# Designing a minibinder for a YdeI/OmpD-associated protein

This site poses a mixed chemical problem: exposed aromatic and aliphatic side chains lie among lysines, arginines and polar loops. A binder has to cover the greasy patches while accommodating the charges and hydrogen-bonding groups around them. The target is a bacteriocin-protection, YdeI or OmpD-associated protein from an unclassified Bacteroidota organism, possibly just one domain of it.

Target sequence: MKPTKIRFKALLQRFGSKGEKTGWTYFEVSAAEAQQLNPGVKKSFRVKGKIDATPIKMIALIPMGQGNFIMPVKADLRKLLEKKHGMHVDVELQIDKEEFKLDSDFLSCLEEDPAAKKVFYAMPASHHKYYSKWISEAKTEKTKADRIARCLNGFVKGYTFAEILKNRL

The starting binder is a helical protein of 69 residues: DKEEERIRRIARLFMEARQRLEEREEEAGEEDEEEVIDPSFLSDMAALMYAEEPFESIEKSLKELLDLL

Here is the predicted structure of the unmutated complex.
Amino acid sequence: MKPTKIRFKALLQRFGSKGEKTGWTYFEVSAAEAQQLNPGVKKSFRVKGKIDATPIKMIALIPMGQGNFIMPVKADLRKLLEKKHGMHVDVELQIDKEEFKLDSDFLSCLEEDPAAKKVFYAMPASHHKYYSKWISEAKTEKTKADRIARCLNGFVKGYTFAEILKNRL
Amino acid sequence: DKEEERIRRIARLFMEARQRLEEREEEAGEEDEEEVIDPSFLSDMAALMYAEEPFESIEKSLKELLDLL
């Protein structure tokens, strides 16, 4: 069975009424649309496609209850779209089944630190992926190395994900 | 049903955590810029958690994050 591709027009919405300029942008994916796209699912899943003429991939839909979802619209994407809340976009989506790969530099460093490696691999798979994603998103090699070091040290010290992100080592 | 109530609670936690990160990013000029968590990362992190963890674990993790924000 081929993946279902859906098309709809969505309203860009803002969350956060205080100051308005500090709010963030999203649009709704209705229960009817989500049912067509991924029948019966209640948990987050990833999609690909396009918004207006801009391609997207590996974007997660966030469940809001009653079968409804939202798609957060990142600042970079908003800039490419040249649109803001209150405006409409044309949306085309299908399920994105691309596999998540862990960062190779991170894995190499873990192999050289048995204590950190043991703690890391005892974690749920989602934890493996979001630490790796955070590391991979570094824009410079210096920042990437810093994030790897913070993870390895934090694992050994028993820090939570949130503690590692806030650099409370 | 209890699962639907948990999904709605998790959604509220996510929306608030994202908003708090947006507020901290706006304040970055008073703190080390390298220490600021990109608010868009929360969306990516939550999506990975939603896809692979029980809803109970997701709720706990978001509450812990909010306590630090």

All structures and binding outcomes here come from a structure prediction model, not from measurement. Changes always refer to the binder, and each candidate is compared with the working design, the best one up to that point.

## 1. M15T and F41V

M15T with F41V is predicted to bind far more weakly. M15, in helix 1, lies against target F15, W24, Y26, M64 and I70, while F41, in helix 3, meets target Y130, K133, W134, E137 and F161. The candidate has no reliable bound structure. Short, branched side chains probably cannot fill these aromatic patches, though the two effects cannot be separated.

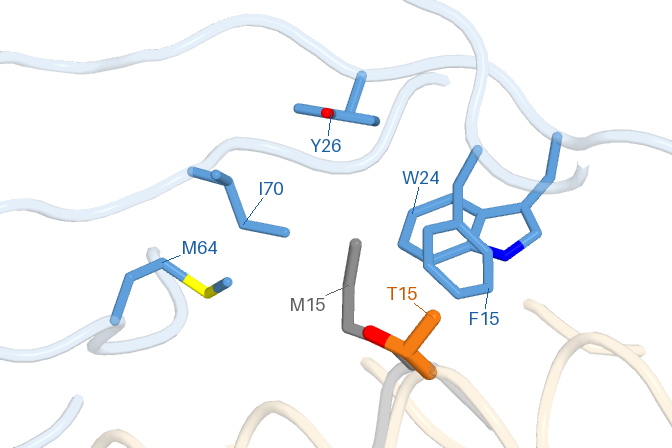
M15T overlaid on the earlier pose near target F15, W24, Y26, M64 and I70, with the old side chain gray, the new one orange and target residues blue. Here and below, any dashes link polar atoms that lie close in one sampled model; a bond that most other predictions lack is treated as absent in the text.

## 2. E4Q and A51Y

Together, E4Q and A51Y are far inferior by the score. E4, early in helix 1, hydrogen-bonds to the backbone of target Q66, and A51 in helix 3 only grazes target K43. The model cannot place this variant with confidence. Losing the charge may weaken that hydrogen bond, or tyrosine may be too bulky.

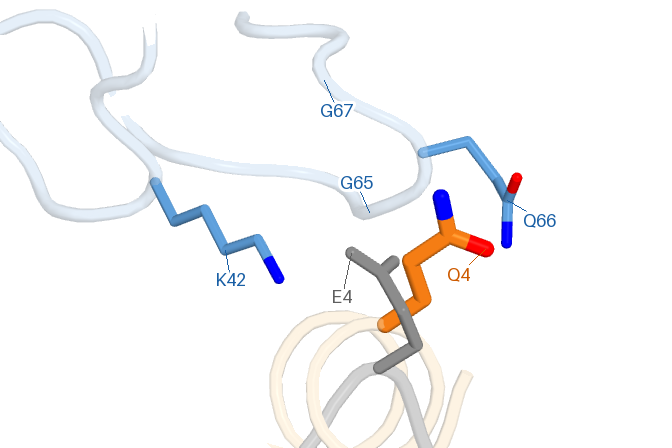
E4Q overlaid on the earlier pose near target K42, G65, Q66 and G67.

## 3. M15S, D44Y and E52D

Combining M15S, D44Y and E52D is predicted to diminish binding greatly. Serine removes most of M15's hydrophobic bulk. In helix 3, tyrosine cannot keep D44's salt bridge to target K133, and aspartate shortens a side chain resting on target S126. No dependable pose emerges, and any of the three could be responsible.

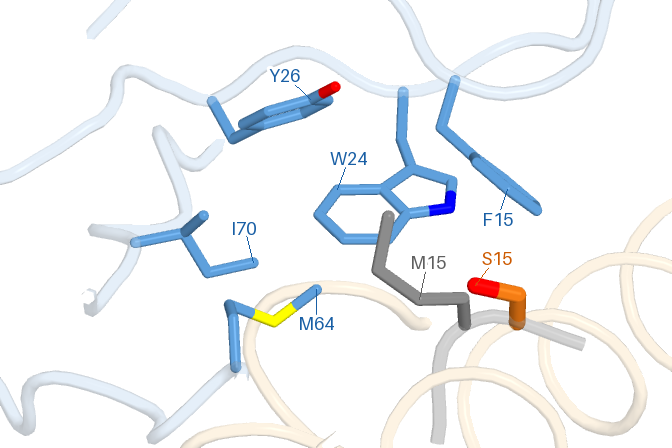
M15S overlaid on the earlier pose near target F15, W24, Y26, M64 and I70.

## 4. E16A, S40R and E53P

E16A, S40R and E53P are predicted to weaken binding sharply, and the placement again becomes uncertain. E16 only brushes target F15, but S40 sits against target K74, where arginine could be repelled. E53, in the loop after helix 3, hydrogen-bonds to target S126 and H127 and, through its backbone, to K43. Proline lacks the carboxylate and restricts the backbone.

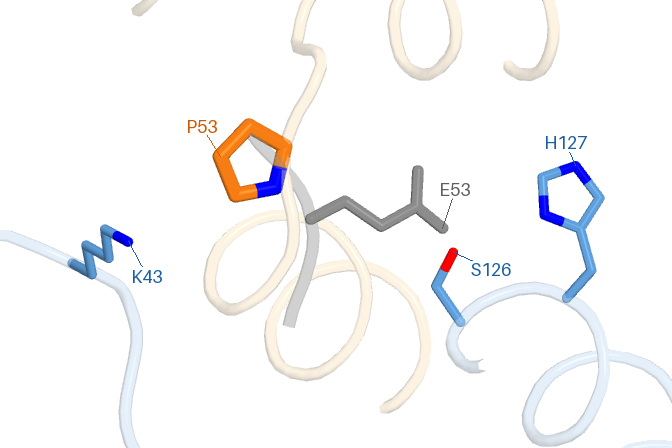
E53P beside target K43, S126 and H127.

## 5. E34D and L48M

The candidate carrying E34D and L48M is predicted to bind more tightly. E34, in helix 2, sits near the like charge of target D146. The shorter aspartate instead hydrogen-bonds to the backbone of target K139 and T140 and to the T140 and T143 side chains, while its own backbone bonds to R147. In helix 3, M48 keeps leucine's contacts with target F100, K129 and Y130 and adds K133.

Trading a repulsion for a hydrogen-bond network is the more obvious explanation, but methionine may contribute. Both changes enter the working design.

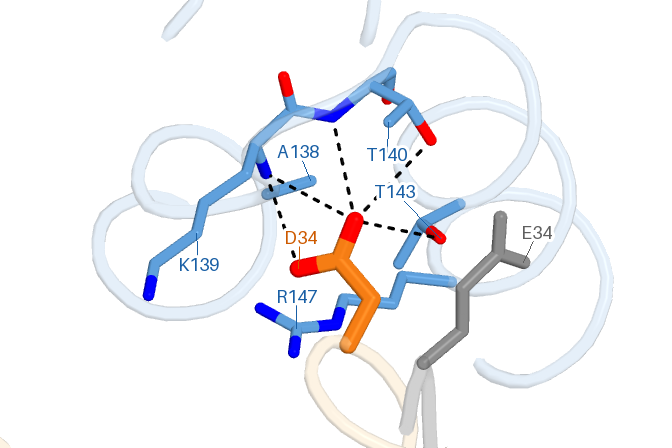
E34D near target A138, K139, T140, T143 and R147, with the old binder overlaid on the new pose.

## 6. A11G and E23K

A11G plus E23K, both in helix 1, is superior by the score. Position 23 keeps its contact with target T22, and the reversed charge forms a salt bridge with target E20. Binder E26 also gains a hydrogen bond to T22. Glycine gives up most of alanine's contact with target M64, so the new polar contacts seem the likelier benefit. Both changes are carried forward.

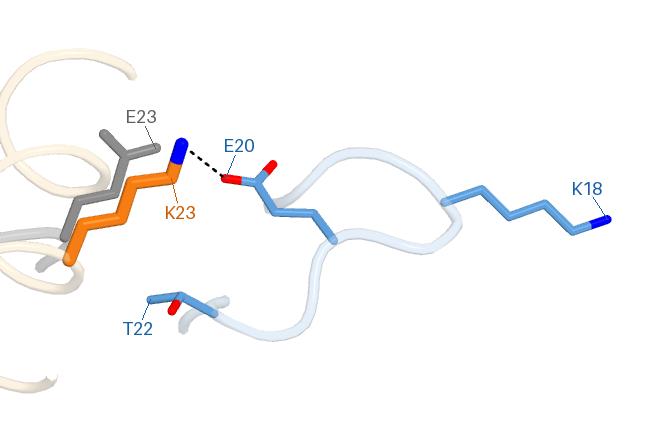
E23K beside target K18, E20 and T22.

## 7. E52A and L68M

E52A and L68M are predicted to weaken binding. Alanine loses E52's contact with target A125 and hardly reaches S126, and neighboring binder E53 loses its hydrogen bond to target H127. In helix 4, M68 retains target A162 and K166 but lets go of L165. Either loss could matter, and the working design stands.

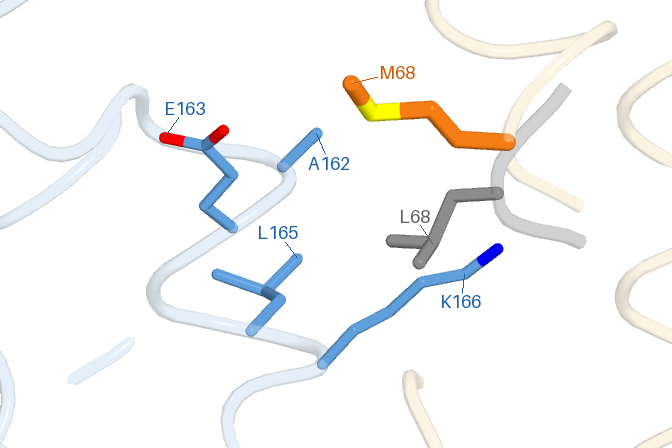
L68M beside target A162, E163, L165 and K166.

## 8. M15V and E16Y

With M15V and E16Y, the binder is inferior by the score. Valine still touches target F15, W24 and M64 but misses Y26 and I70, while Y16 finds no lasting partner. Binder K23 also loses its salt bridge. The pattern suggests that position 15 needs methionine's reach as well as its hydrophobicity.

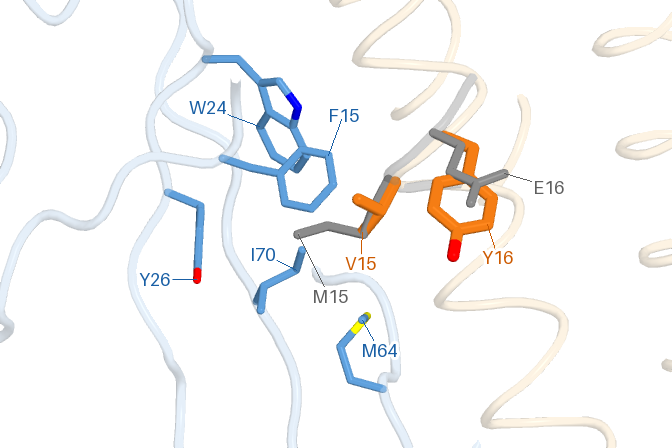
M15V and E16Y near target F15, W24, Y26, M64 and I70.

## 9. E22Q and E64I

The pair E22Q and E64I is predicted to diminish binding. E22, in helix 1, lies on target W24, whereas glutamine shifts to target T22. In helix 4, isoleucine keeps only a glancing version of E64's contact with target A162. Both contacts may depend on a long glutamate, but neither change is tested alone.

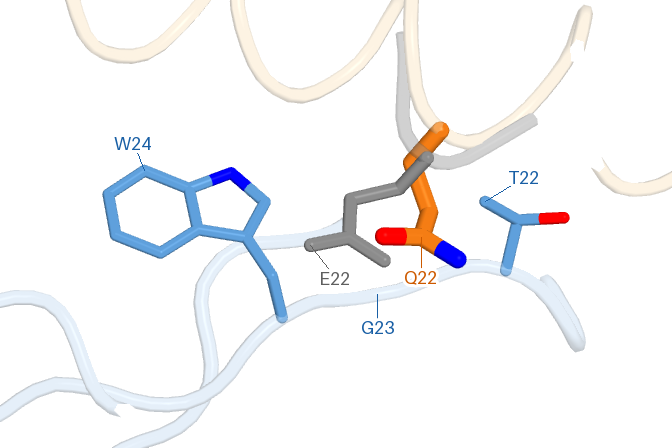
E22Q beside target T22, G23 and W24.

## 10. R18I and L68W

R18I with L68W is predicted to bind much more weakly. In helix 1, isoleucine preserves R18's contact with target W24. Tryptophan trades L68's contact with target L165 for one with E163, plausibly a poor exchange for a large nonpolar ring. Binder F14 also loses target P72. These modest shifts do not fully explain so large a drop.

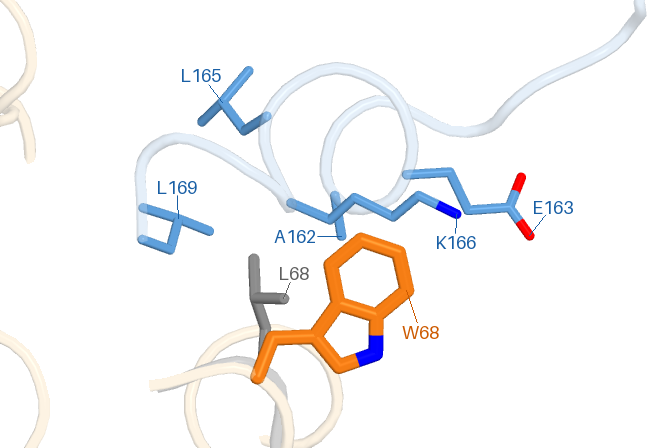
L68W beside target A162, E163, L165, K166 and L169.

## 11. R18Y, I37L and A47N

R18Y, I37L and A47N together are predicted to boost binding. The Y18 ring rests on target W24 and also reaches P72. L37, in the loop before helix 3, meets target L165 as isoleucine did. In helix 3, where alanine scarcely contacts the target, N47 hydrogen-bonds to the backbone and side chain of S44 and lies against R46 and A60.

Binder E22 gains a salt bridge to target R78, although K23 loses its bridge to target E20. The new ring and amide are both plausible contributors, and all three changes join the working design.

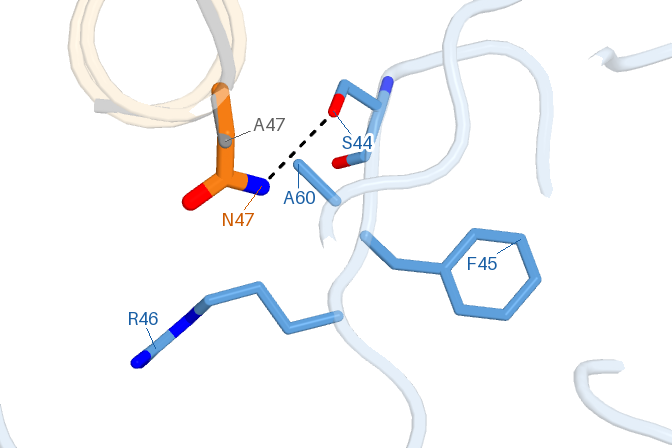
A47N beside target S44, F45, R46 and A60.

## 12. E22F and E53V

E22F combined with E53V is far inferior by the score. Phenylalanine stays on target W24 but cannot form the salt bridge with R78. Valine gives up E53's hydrogen bonds to target S126 and H127. Each change replaces a paired carboxylate with a nonpolar group, so both are suspects.

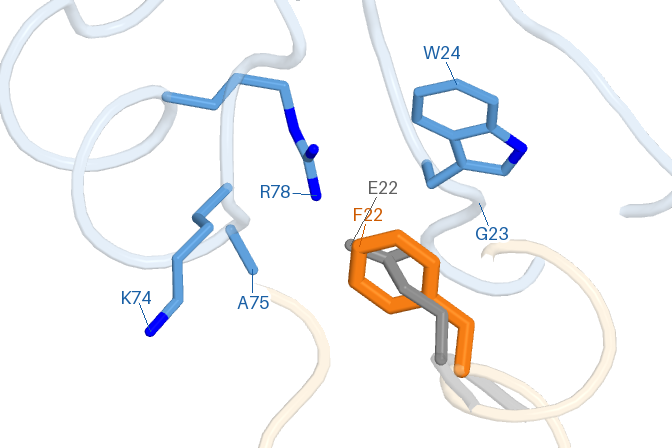
E22F beside target G23, W24, K74, A75 and R78.

## 13. Q19E and N47D

Q19E and N47D are predicted to weaken binding substantially. In helix 1, E19 keeps glutamine's contacts with target F15 and W24. D47 gains a salt bridge to target R46, but loses A60 and retains only a backbone hydrogen bond to S44. Binder F14 also comes away from target I70 and P72. The new ion pair apparently does not make up for the losses.

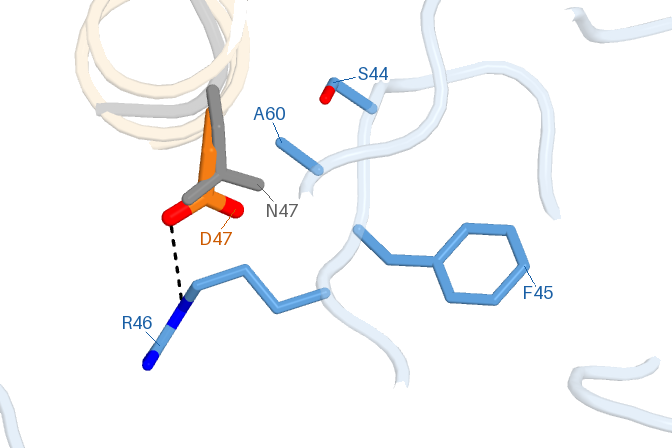
N47D beside target S44, F45, R46 and A60.

## 14. E5K and E53V

A binder with E5K and E53V is predicted to bind far more weakly. Position 5, in helix 1, has no persistent target contact with either residue. V53 touches target P124 but forfeits the hydrogen bonds to S126 and H127. That makes E53V the likelier cause, although an indirect effect of E5K remains possible.

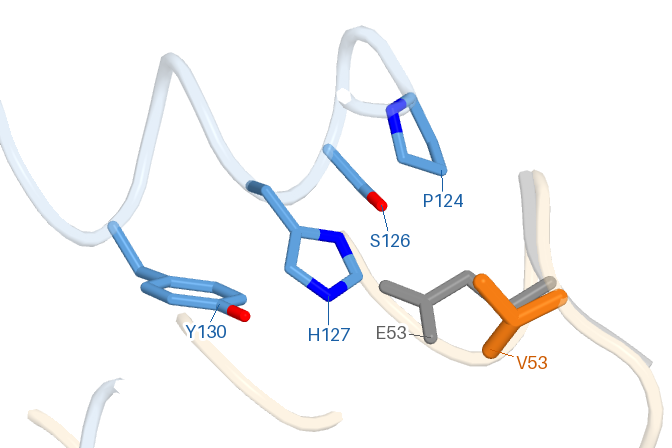
E53V beside target P124, S126, H127 and Y130.

## 15. R8Q and E22F

R8Q alongside E22F is predicted to diminish binding greatly. Position 8, in helix 1, only skims target M64, G65 and Q66 before and after. F22 spreads over target T22, G23 and W24, yet the salt bridge to R78 is gone. Extra nonpolar contact seems a poor substitute for that charge pair.

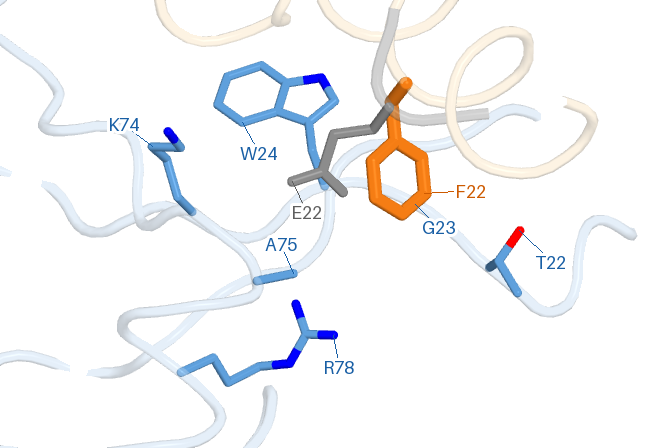
E22F beside target T22, G23, W24, K74, A75 and R78.

## 16. R8Q and Q19D

R8Q and Q19D leave predicted binding essentially unchanged, so the working design is kept. Q8 remains peripheral, and D19 still contacts target F15 and W24. Tolerance of R8Q here points to E22F as the problem in candidate 15. Tolerance of an acid at position 19 likewise casts suspicion on N47D in candidate 13, though aspartate and glutamate need not behave alike.

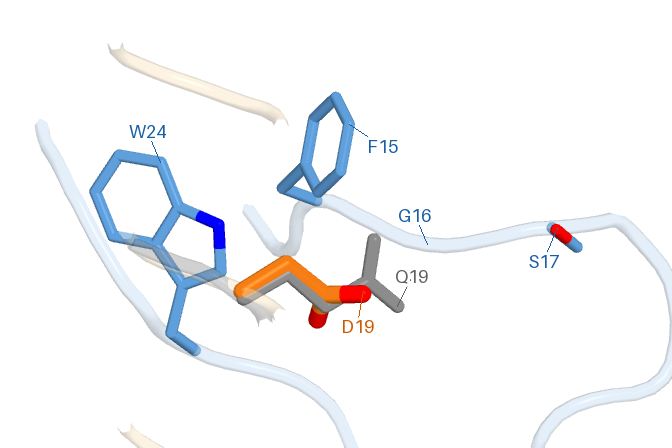
Q19D beside target F15, G16, S17 and W24.

## 17. E22F and D67E

E22F with D67E is markedly inferior by the score. Position 67, in helix 4, makes no stable target contact either way. F22 again covers target T22, G23 and W24 at the expense of the R78 salt bridge, and binder F14 loses target I70 and P72. The repeated pattern implicates E22F.

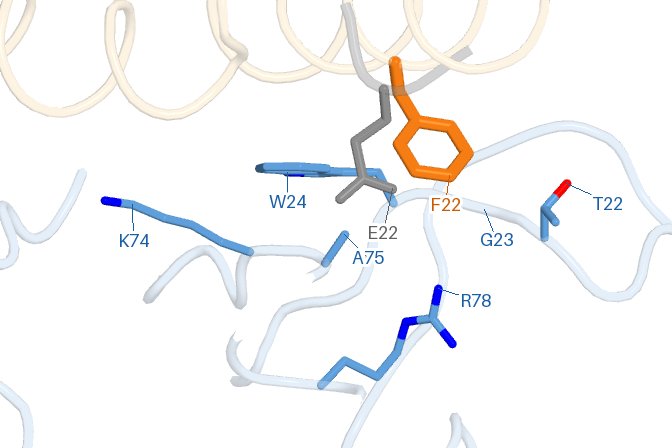
E22F near target T22, G23, W24, K74, A75 and R78.

## What this target wants from a binder

The best design is candidate 11, which carries A11G, R18Y, E23K, E34D, I37L, A47N and L48M. It is far superior to the start by the score, and its interface is modelled with confidence.

Final sequence: DKEEERIRRIGRLFMEAYQRLEKREEEAGEEDEDEVLDPSFLSDMANMMYAEEPFESIEKSLKELLDLL

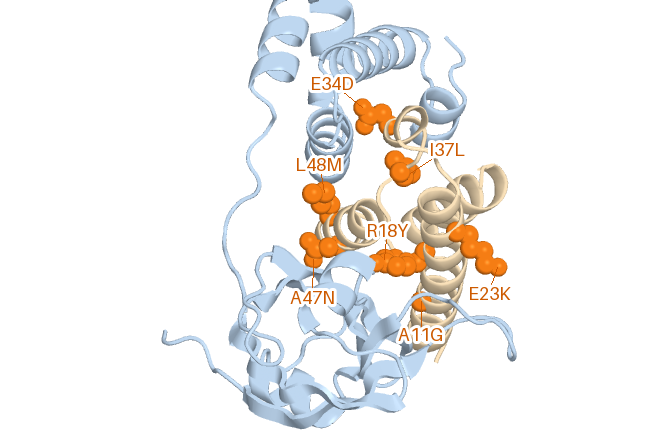
The final complex, with the target pale blue, the binder pale orange and side chains that differ from the start as orange spheres.

The predictions favor broad hydrophobic coverage of two aromatic patches. Binder F14, a long M15 and Y18 cover the region around target W24, I70 and P72. Binder F41, M45, M48 and M49 gather around target Y130, with F41 extending to W134 and F161. Leucines at 37 and 68 meet target L165.

Around those patches, the predictions favor well-matched polar groups: a short aspartate at 34 for the target's K139–T143 segment, a neutral asparagine at 47 for target S44, and glutamates at 22 for target R78 and at 53 for target S126 and H127. Positions 8 and 19 appear more forgiving.

The changes to avoid are shortening M15, making position 22 or 53 nonpolar and, less certainly, charging position 47 or replacing L68. Because every candidate combines changes, these preferences remain inferences, best supported where the same loss recurs with different partners.